Mutating a nanobody against a YacL family protein

The target is a YacL family protein from Pasteurella skyensis: MEYQFTRTALGMIAKCSMEHEAFAYWINNELEGTSDLTLILNKVAECKKVYPSPFEWSLKGKEYSLYIENDEVTVKANNLAATNIEKEQLEEGFDFYTQESFAICGIDDFEQFLLAYQSF

The starting nanobody, numbered sequentially like the target, is: QVQLVESVGGLVQPGDSLRLSCAASGPGFHAYSFAWFRQVPGKEREFVSHIDVFDITKYADSVEGRFTISRDSAKRTVYLQMNTLAPEDTAAYYCAALLANSRDYTLPSAYSSWGQGTLVTVSS

Computed backbone of the complex, before any changes:
């Protein structure tokens, strides 16, 4: 998982590599000016502490939902209508709405991403 | 990997309804798309229905309007509601799982996890 942070006049902007773009969209839209980062980092620590025992936790945001399930983290857009994806585009260009709207990474990569965000 | 177990099928009359369930255990339920396939002995598995990671549903022409796929994330279960059953719907029904989405969702080879199958018989 590759990412870059930029500080702008309007705040911090994250960018992620092609297959993880949805993590960037999630963090940019859901974590601004909140205590949710600390909550999420605590949940990541809880998950890693009990692994390989089952762990499930989720956080529904305004535009994106986050799921921590054992050693995997998933981000999903709440409403594909806001992304203007059509059936024909889905069949021909299946991967782009997935890239912006859905991503998976391992719990360790996700933790590294959050820690980098926190320290930037 | 997700593990899949189908409910018990049944013997029903033409015109009846039946609901199959598929319990999914293991990591990443929200990261999987799911499908139902069916198989008559001596034939290949036939695509029935698909639900993707965003709950967009697709159906084979032969079942569209009669069958409904759905999922319940809280129960980690996928359902197939089968209405207006006919003798041609008699088959072993299998649930299957695929990580993320795929444009090859009608092909059995796209799916990495399968249930053991459950028999549905519609009397003639």
């Amino acid at each position: 998982m590759e990412y870059q942070f930029t500080r702008t006049a309007l705040g911090m902007i994250a960018k992620c590599s092609m297959e993880h773009e949805a993590f960037a969209y999630w963090i940019n839209n859901e974590l601004e000016g909140t205590s949710d980062l600390t909550l999420i980092l605590n949940k990541v620590a809880e998950c890693k502490k009990v692994y390989p025992s089952p762990f499930e936790w989720s956080l529904k945001g305004k535009e994106y939902s986050l799921y921590i399930e054992n050693d995997e983290v998933t981000v999903k857009a709440n409403n594909l209508a806001a992304t203007n994806i059509e059936k024909e585009q889905l069949e021909e260009g299946f991967d782009f709405y997935t890239q912006e709207s859905f991503a998976i990474c391992g719990i360790d990569d996700f933790e590294q991403f959050l820690l980098a965000y926190q320290s930037f | 990997q997700v593990q899949l177990v189908e409910s018990v099928g049944g013997l029903v009359q033409p015109g009846d309804s039946l609901r199959l369930s598929c319990a999914a255990s293991g990591p990443g339920f929200h990261a999987y798309s799911f499908a139902w396939f069916r198989q008559v002995p001596g034939k290949e598995r036939e695509f029935v229905s698909h639900i993707d990671v965003f709950d967009i549903t697709k159906y084979a022409d032969s079942v569209e309007g009669r069958f409904t796929i759905s999922r319940d994330s809280a129960k980690r279960t996928v359902y197939l509601q089968m209405n207006t059953l006919a003798p041609e719907d008699t088959a072993a029904y299998y649930c299957a799982a695929l990580l993320a989405n795929s444009r090859d969702y009608t092909l059995p080879s796209a799916y990495s996890s399968w249930g053991q199958g459950t028999l549905v018989t519609v009397s003639s």

All structures and binding outcomes here are computed predictions, not measurements.

1. Consider N101E in CDR3, where the binder's asparagine rests against target F94 and hydrogen-bonds to target Y97. Does it raise, lower or preserve predicted binding? It lowers it, and the starting design remains the reference. The variant cannot be placed reliably on the target. A negative charge may be unwelcome beside these aromatic rings and the target's acidic D95.

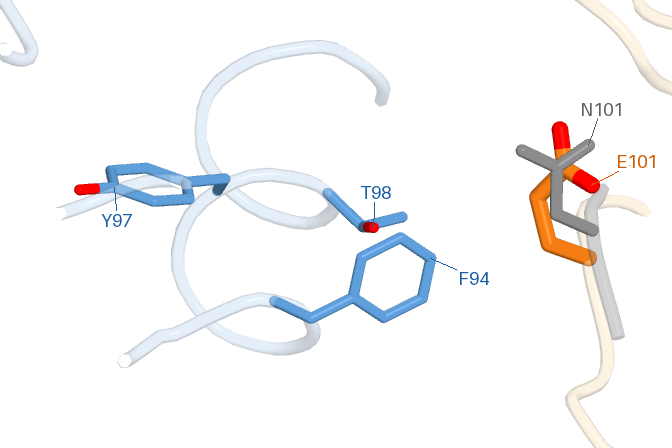
N101E near target F94, Y97 and T98, with the old side chain gray, the new one orange and target residues blue. Dashes in these pictures mark polar contacts in a single prediction; a bond that most other predictions lack is treated as absent in the text.

2. Binder A31, in CDR1, lies against target I104. Does A31S cost anything in predicted binding? No, it gains, and becomes the reference. Serine keeps the I104 contact and hydrogen-bonds to target E72, probably because it offers a donor with little added bulk. Binder P27 and H30 gain backbone hydrogen bonds to target N70 and E69, while CDR2 lets go of target Y97.

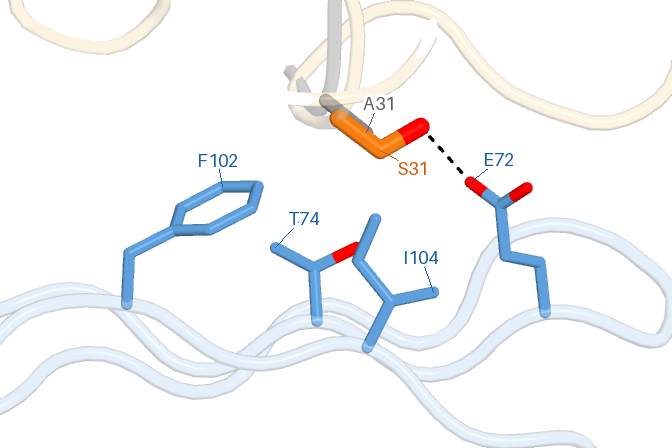
A31S with target E72, T74, F102 and I104.

3. Binder V53, in CDR2, touches target F102 and makes a backbone hydrogen bond to target K76. Were the binder to carry V53L, how would it fare? Likely far worse than the reference. No dependable model of the complex emerges. Leucine is also hydrophobic, so its longer, differently branched shape is the probable difficulty.

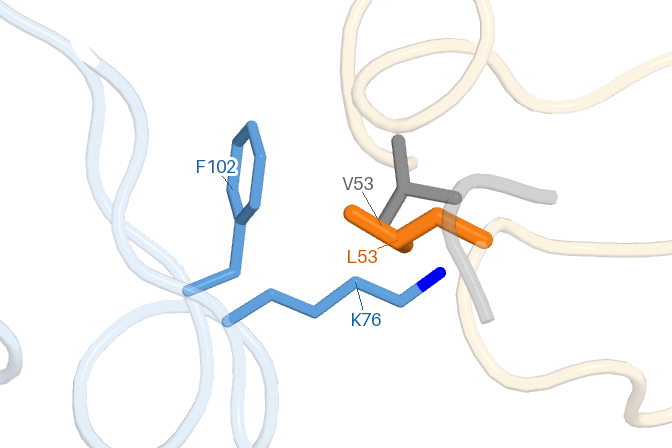
V53L beside target K76 and F102.

4. Binder H30, in CDR1, lies along target Y67 and E69, with backbone hydrogen bonds to target E69 and K76. What is H30F likely to do to binding? Likely diminish it, so histidine stays. Phenylalanine makes the same contacts, which leaves the loss unexplained, though a polar ring may better suit the neighboring glutamate.

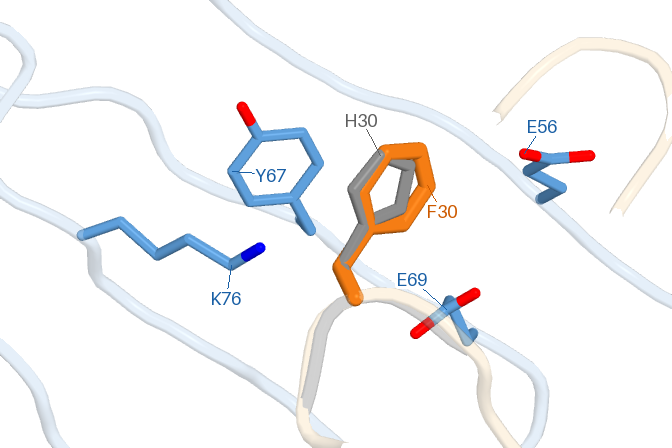
H30F among target E56, Y67, E69 and K76.

5. Binder F54, in CDR2, nestles against target L80, S101 and F102, while R103, in CDR3, touches target D95. Is F54V+R103Y predicted to strengthen or weaken binding? To weaken it greatly, and the pair is dropped. The binder's placement becomes uncertain. Valine could underfill a hydrophobic patch, and tyrosine removes a positive charge beside an aspartate, but their effects cannot be separated.

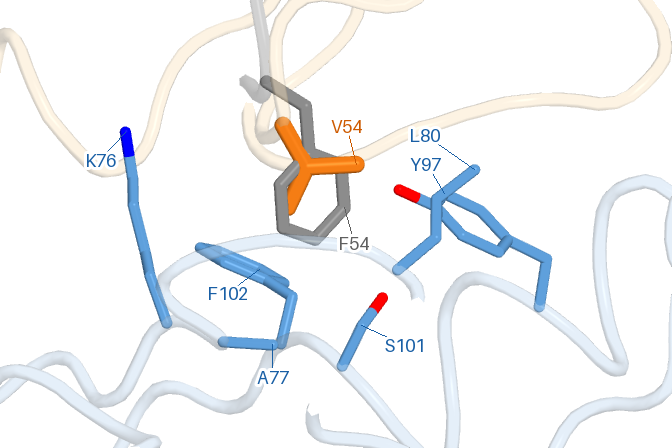
F54V with target K76, A77, L80, Y97, S101 and F102.

6. Binder G26, in CDR1, has a backbone hydrogen bond to target N70, and L99, in CDR3, touches target I104. Should G26R+L99I be avoided? No, it boosts predicted binding and becomes the reference. Arginine trades the N70 bond for contact with target P54, and isoleucine still meets I104. Longer reach or a better hydrophobic fit could be responsible, since neither mutation is tested alone.

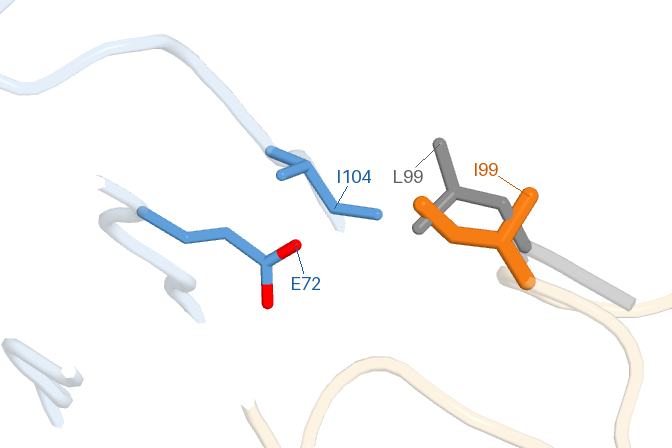
L99I near target E72 and I104.

7. Consider the reversion S31A, at the serine that hydrogen-bonds to target E72 and touches target I104. Does predicted binding rise, fall or hold? It falls sharply, so serine stays. Alanine retains the I104 contact, but the E72 bond disappears, as does the backbone bond from binder P27 to target N70. This mirrors step 2 and suggests that the hydroxyl helps seat CDR1.

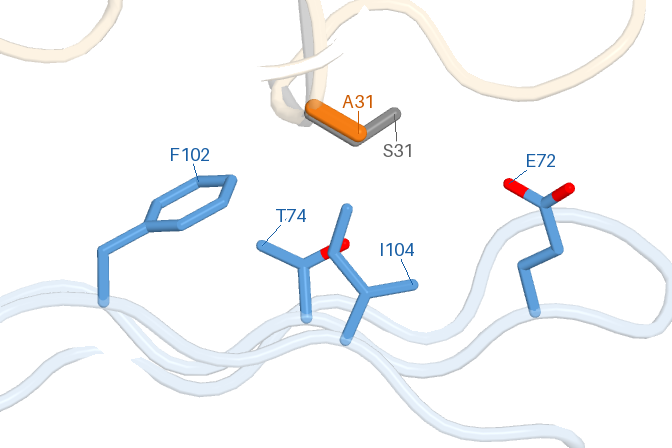
S31A with target E72, T74, F102 and I104.

8. Binder R26 leans on target P54. Does R26K cost anything? No, predicted binding holds, and the reference keeps arginine. Lysine touches target P54 and N70 and hydrogen-bonds to the backbone of target P52. Either long, basic side chain seems to serve here.

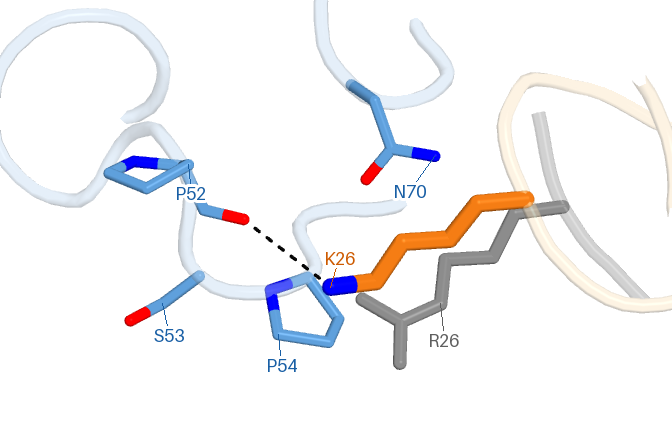
R26K near target P52, S53, P54 and N70.

9. Binder V53 sits against target K76 and F102, and binder S102, in CDR3, only grazes target F94. How would a binder carrying V53F+S102Y fare? Likely far worse than the reference, which stands. The prediction settles on no trustworthy arrangement. Crowding at position 53 would agree with step 3, although the tyrosine may contribute too.

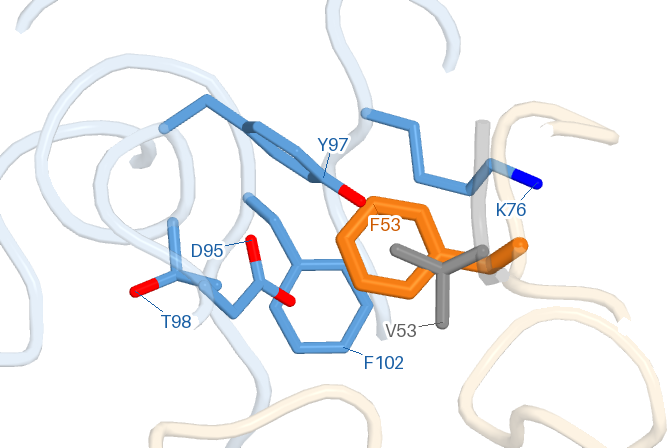
V53F with target K76, D95, Y97, T98 and F102.

10. Binder N101 rests on target F94, which binder S102 just brushes. What is N101L+S102G likely to do to binding? Likely diminish it, so neither is kept. Leucine hardly reaches target Y97, glycine forms a backbone-to-backbone hydrogen bond with target D95, and binder residues 52 to 54 gain contact with Y97. Binder H30, however, loses its backbone bond to target K76. The new contacts apparently fail to repay the lost ones.

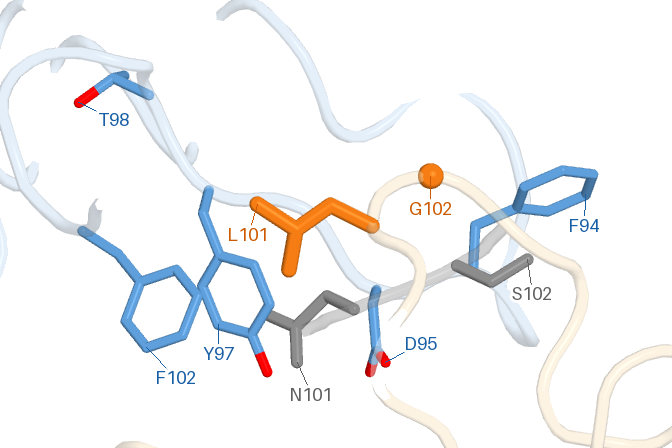
N101L+S102G with target F94, D95, Y97, T98 and F102.

11. Binder Y32, in CDR1, makes only glancing contact with target E72. Is Y32R predicted to strengthen or weaken binding? To strengthen it, and this becomes the reference. Arginine forms a salt bridge with E72, plausibly adding charge attraction at the glutamate that binder S31 already engages. Binder P27 also settles against E72 and framework R76 against target E56, while H30 lies less closely on target K76.

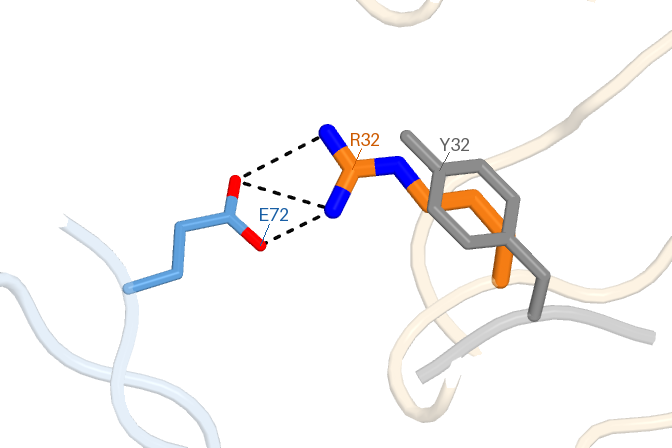
Y32R beside target E72.

12. Binder K58, in CDR2, forms a salt bridge with target E91. Should K58N be avoided? Not necessarily; it is predicted to be neutral, and the reference keeps lysine. Asparagine gives up the bridge and only skims target K87, while binder R26 gains contact with target P54. The bridge may be worth little, as is common for charge pairs exposed to water.

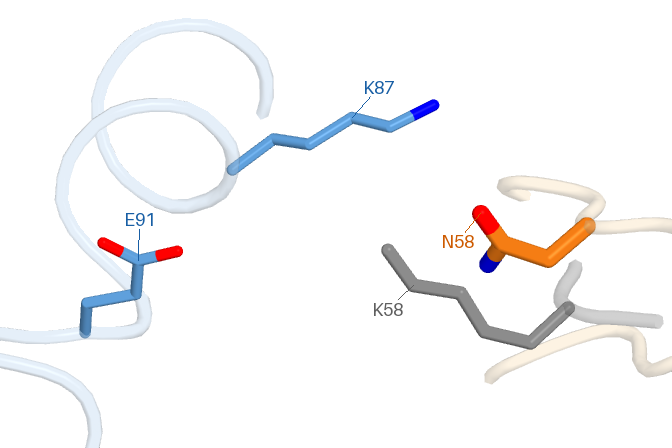
K58N near target K87 and E91.

13. Consider P27N+F29Y in CDR1. The proline touches target E72, and the two residues make backbone hydrogen bonds to target N70 and E69, respectively. Does the pair raise, lower or preserve predicted binding? It lowers it and is discarded. Both bonds vanish, leaving asparagine faintly touching target E69, N70 and D71, and tyrosine just reaching E69. Proline's rigidity may hold the loop in shape, but either mutation could be responsible.

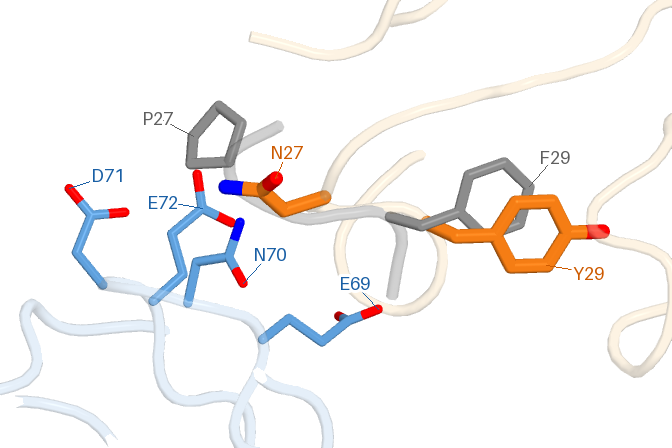
P27N+F29Y with target E69, N70, D71 and E72.

14. Binder S31 hydrogen-bonds to target E72 and fits against target T74 and I104, while binder N101 touches target F94. Does S31V+N101L cost anything in predicted binding? Yes, a great deal, and the reference stands. The complex can no longer be modelled with confidence. Losing the hydroxyl is a likely cause, given step 7, but leucine also featured in the weaker variant of step 10.

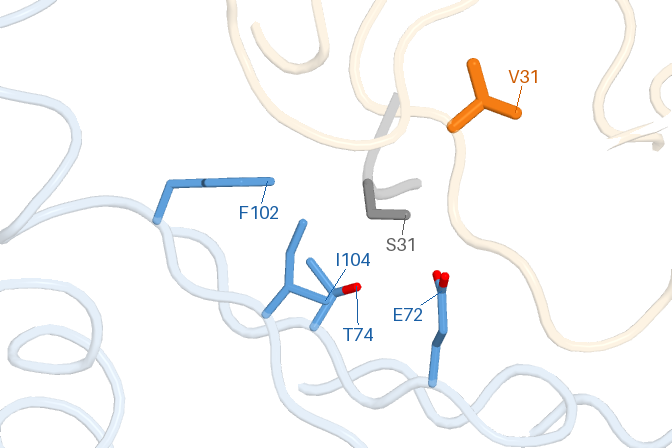
S31V, laid onto the earlier design's pose, with target E72, T74, F102 and I104.

15. Binder N101 still lies against target F94. Were the binder to carry N101Q, how would it fare? Likely on par with the reference, which keeps asparagine. Glutamine contacts target F96 and Y97 instead, and binder H30 regains close contact with target K76. Taken with steps 1 and 10, this suggests that a neutral amide suits this aromatic surface, with some latitude in length.

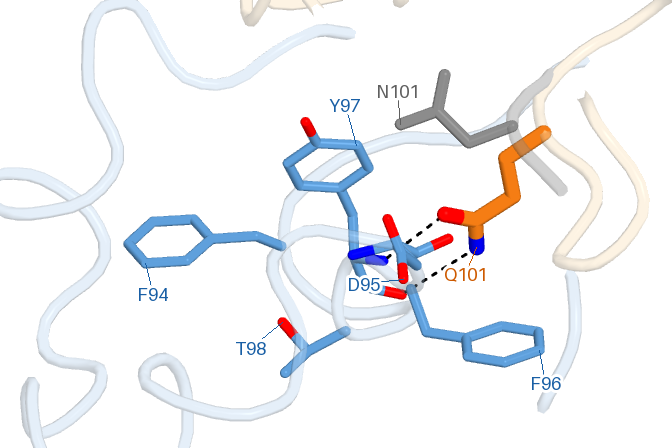
N101Q with target F94, D95, F96, Y97 and T98.

16. Binder S31 sits between target T74 and I104, bonded to target E72. What is S31W likely to do to binding? Likely diminish it severely, so serine stays. No credible bound arrangement is found. Tryptophan removes the hydroxyl and is probably much too large for this spot.

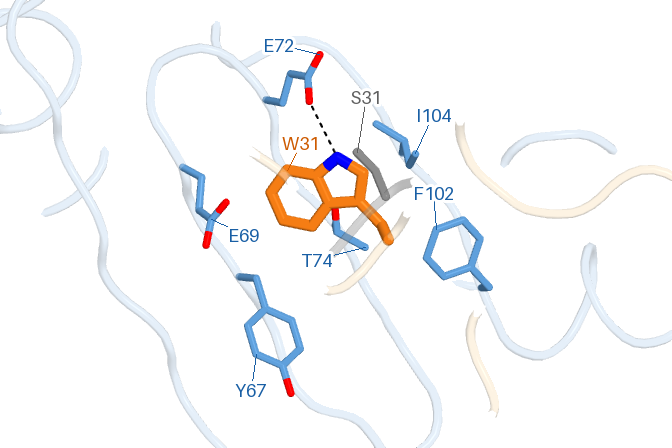
S31W among target Y67, E69, E72, T74, F102 and I104.

The best design carries G26R+A31S+Y32R+L99I. It is predicted to bind far better than the start, with moderate confidence in the modelled interface.

Its sequence is: QVQLVESVGGLVQPGDSLRLSCAASRPGFHSRSFAWFRQVPGKEREFVSHIDVFDITKYADSVEGRFTISRDSAKRTVYLQMNTLAPEDTAAYYCAALIANSRDYTLPSAYSSWGQGTLVTVSS

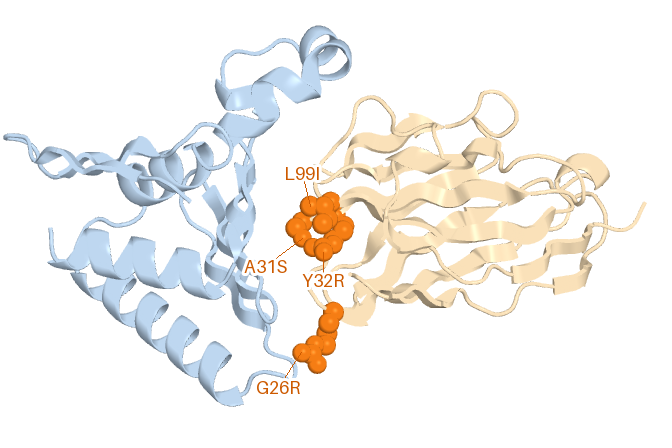
The final complex, with the target pale blue, the binder pale orange and side chains that differ from the start as orange spheres.

The predictions favor a CDR1 that engages the target's acidic strands. The clearest preferences center on target E72: a small hydrogen-bond donor, serine, at binder position 31, and a positive arginine at 32. They also favor retaining binder P27, F29 and H30, whose backbones bond to target N70, E69 and K76. Position 26 accepts arginine or lysine. Binder R76 forms salt bridges with target E56 and E69, though it is never varied.

At the hydrophobic patch around target L80 and F102, the predictions favor a compact valine at binder position 53 and, less certainly, phenylalanine at 54. In CDR3 they favor a neutral amide at 101 and tentatively support keeping R103, which pairs with target D95. The salt bridge from binder K58 appears dispensable. The changes they disfavor are removing the hydroxyl or adding bulk at 31, enlarging 53, putting phenylalanine at 30 and placing an acid at 101.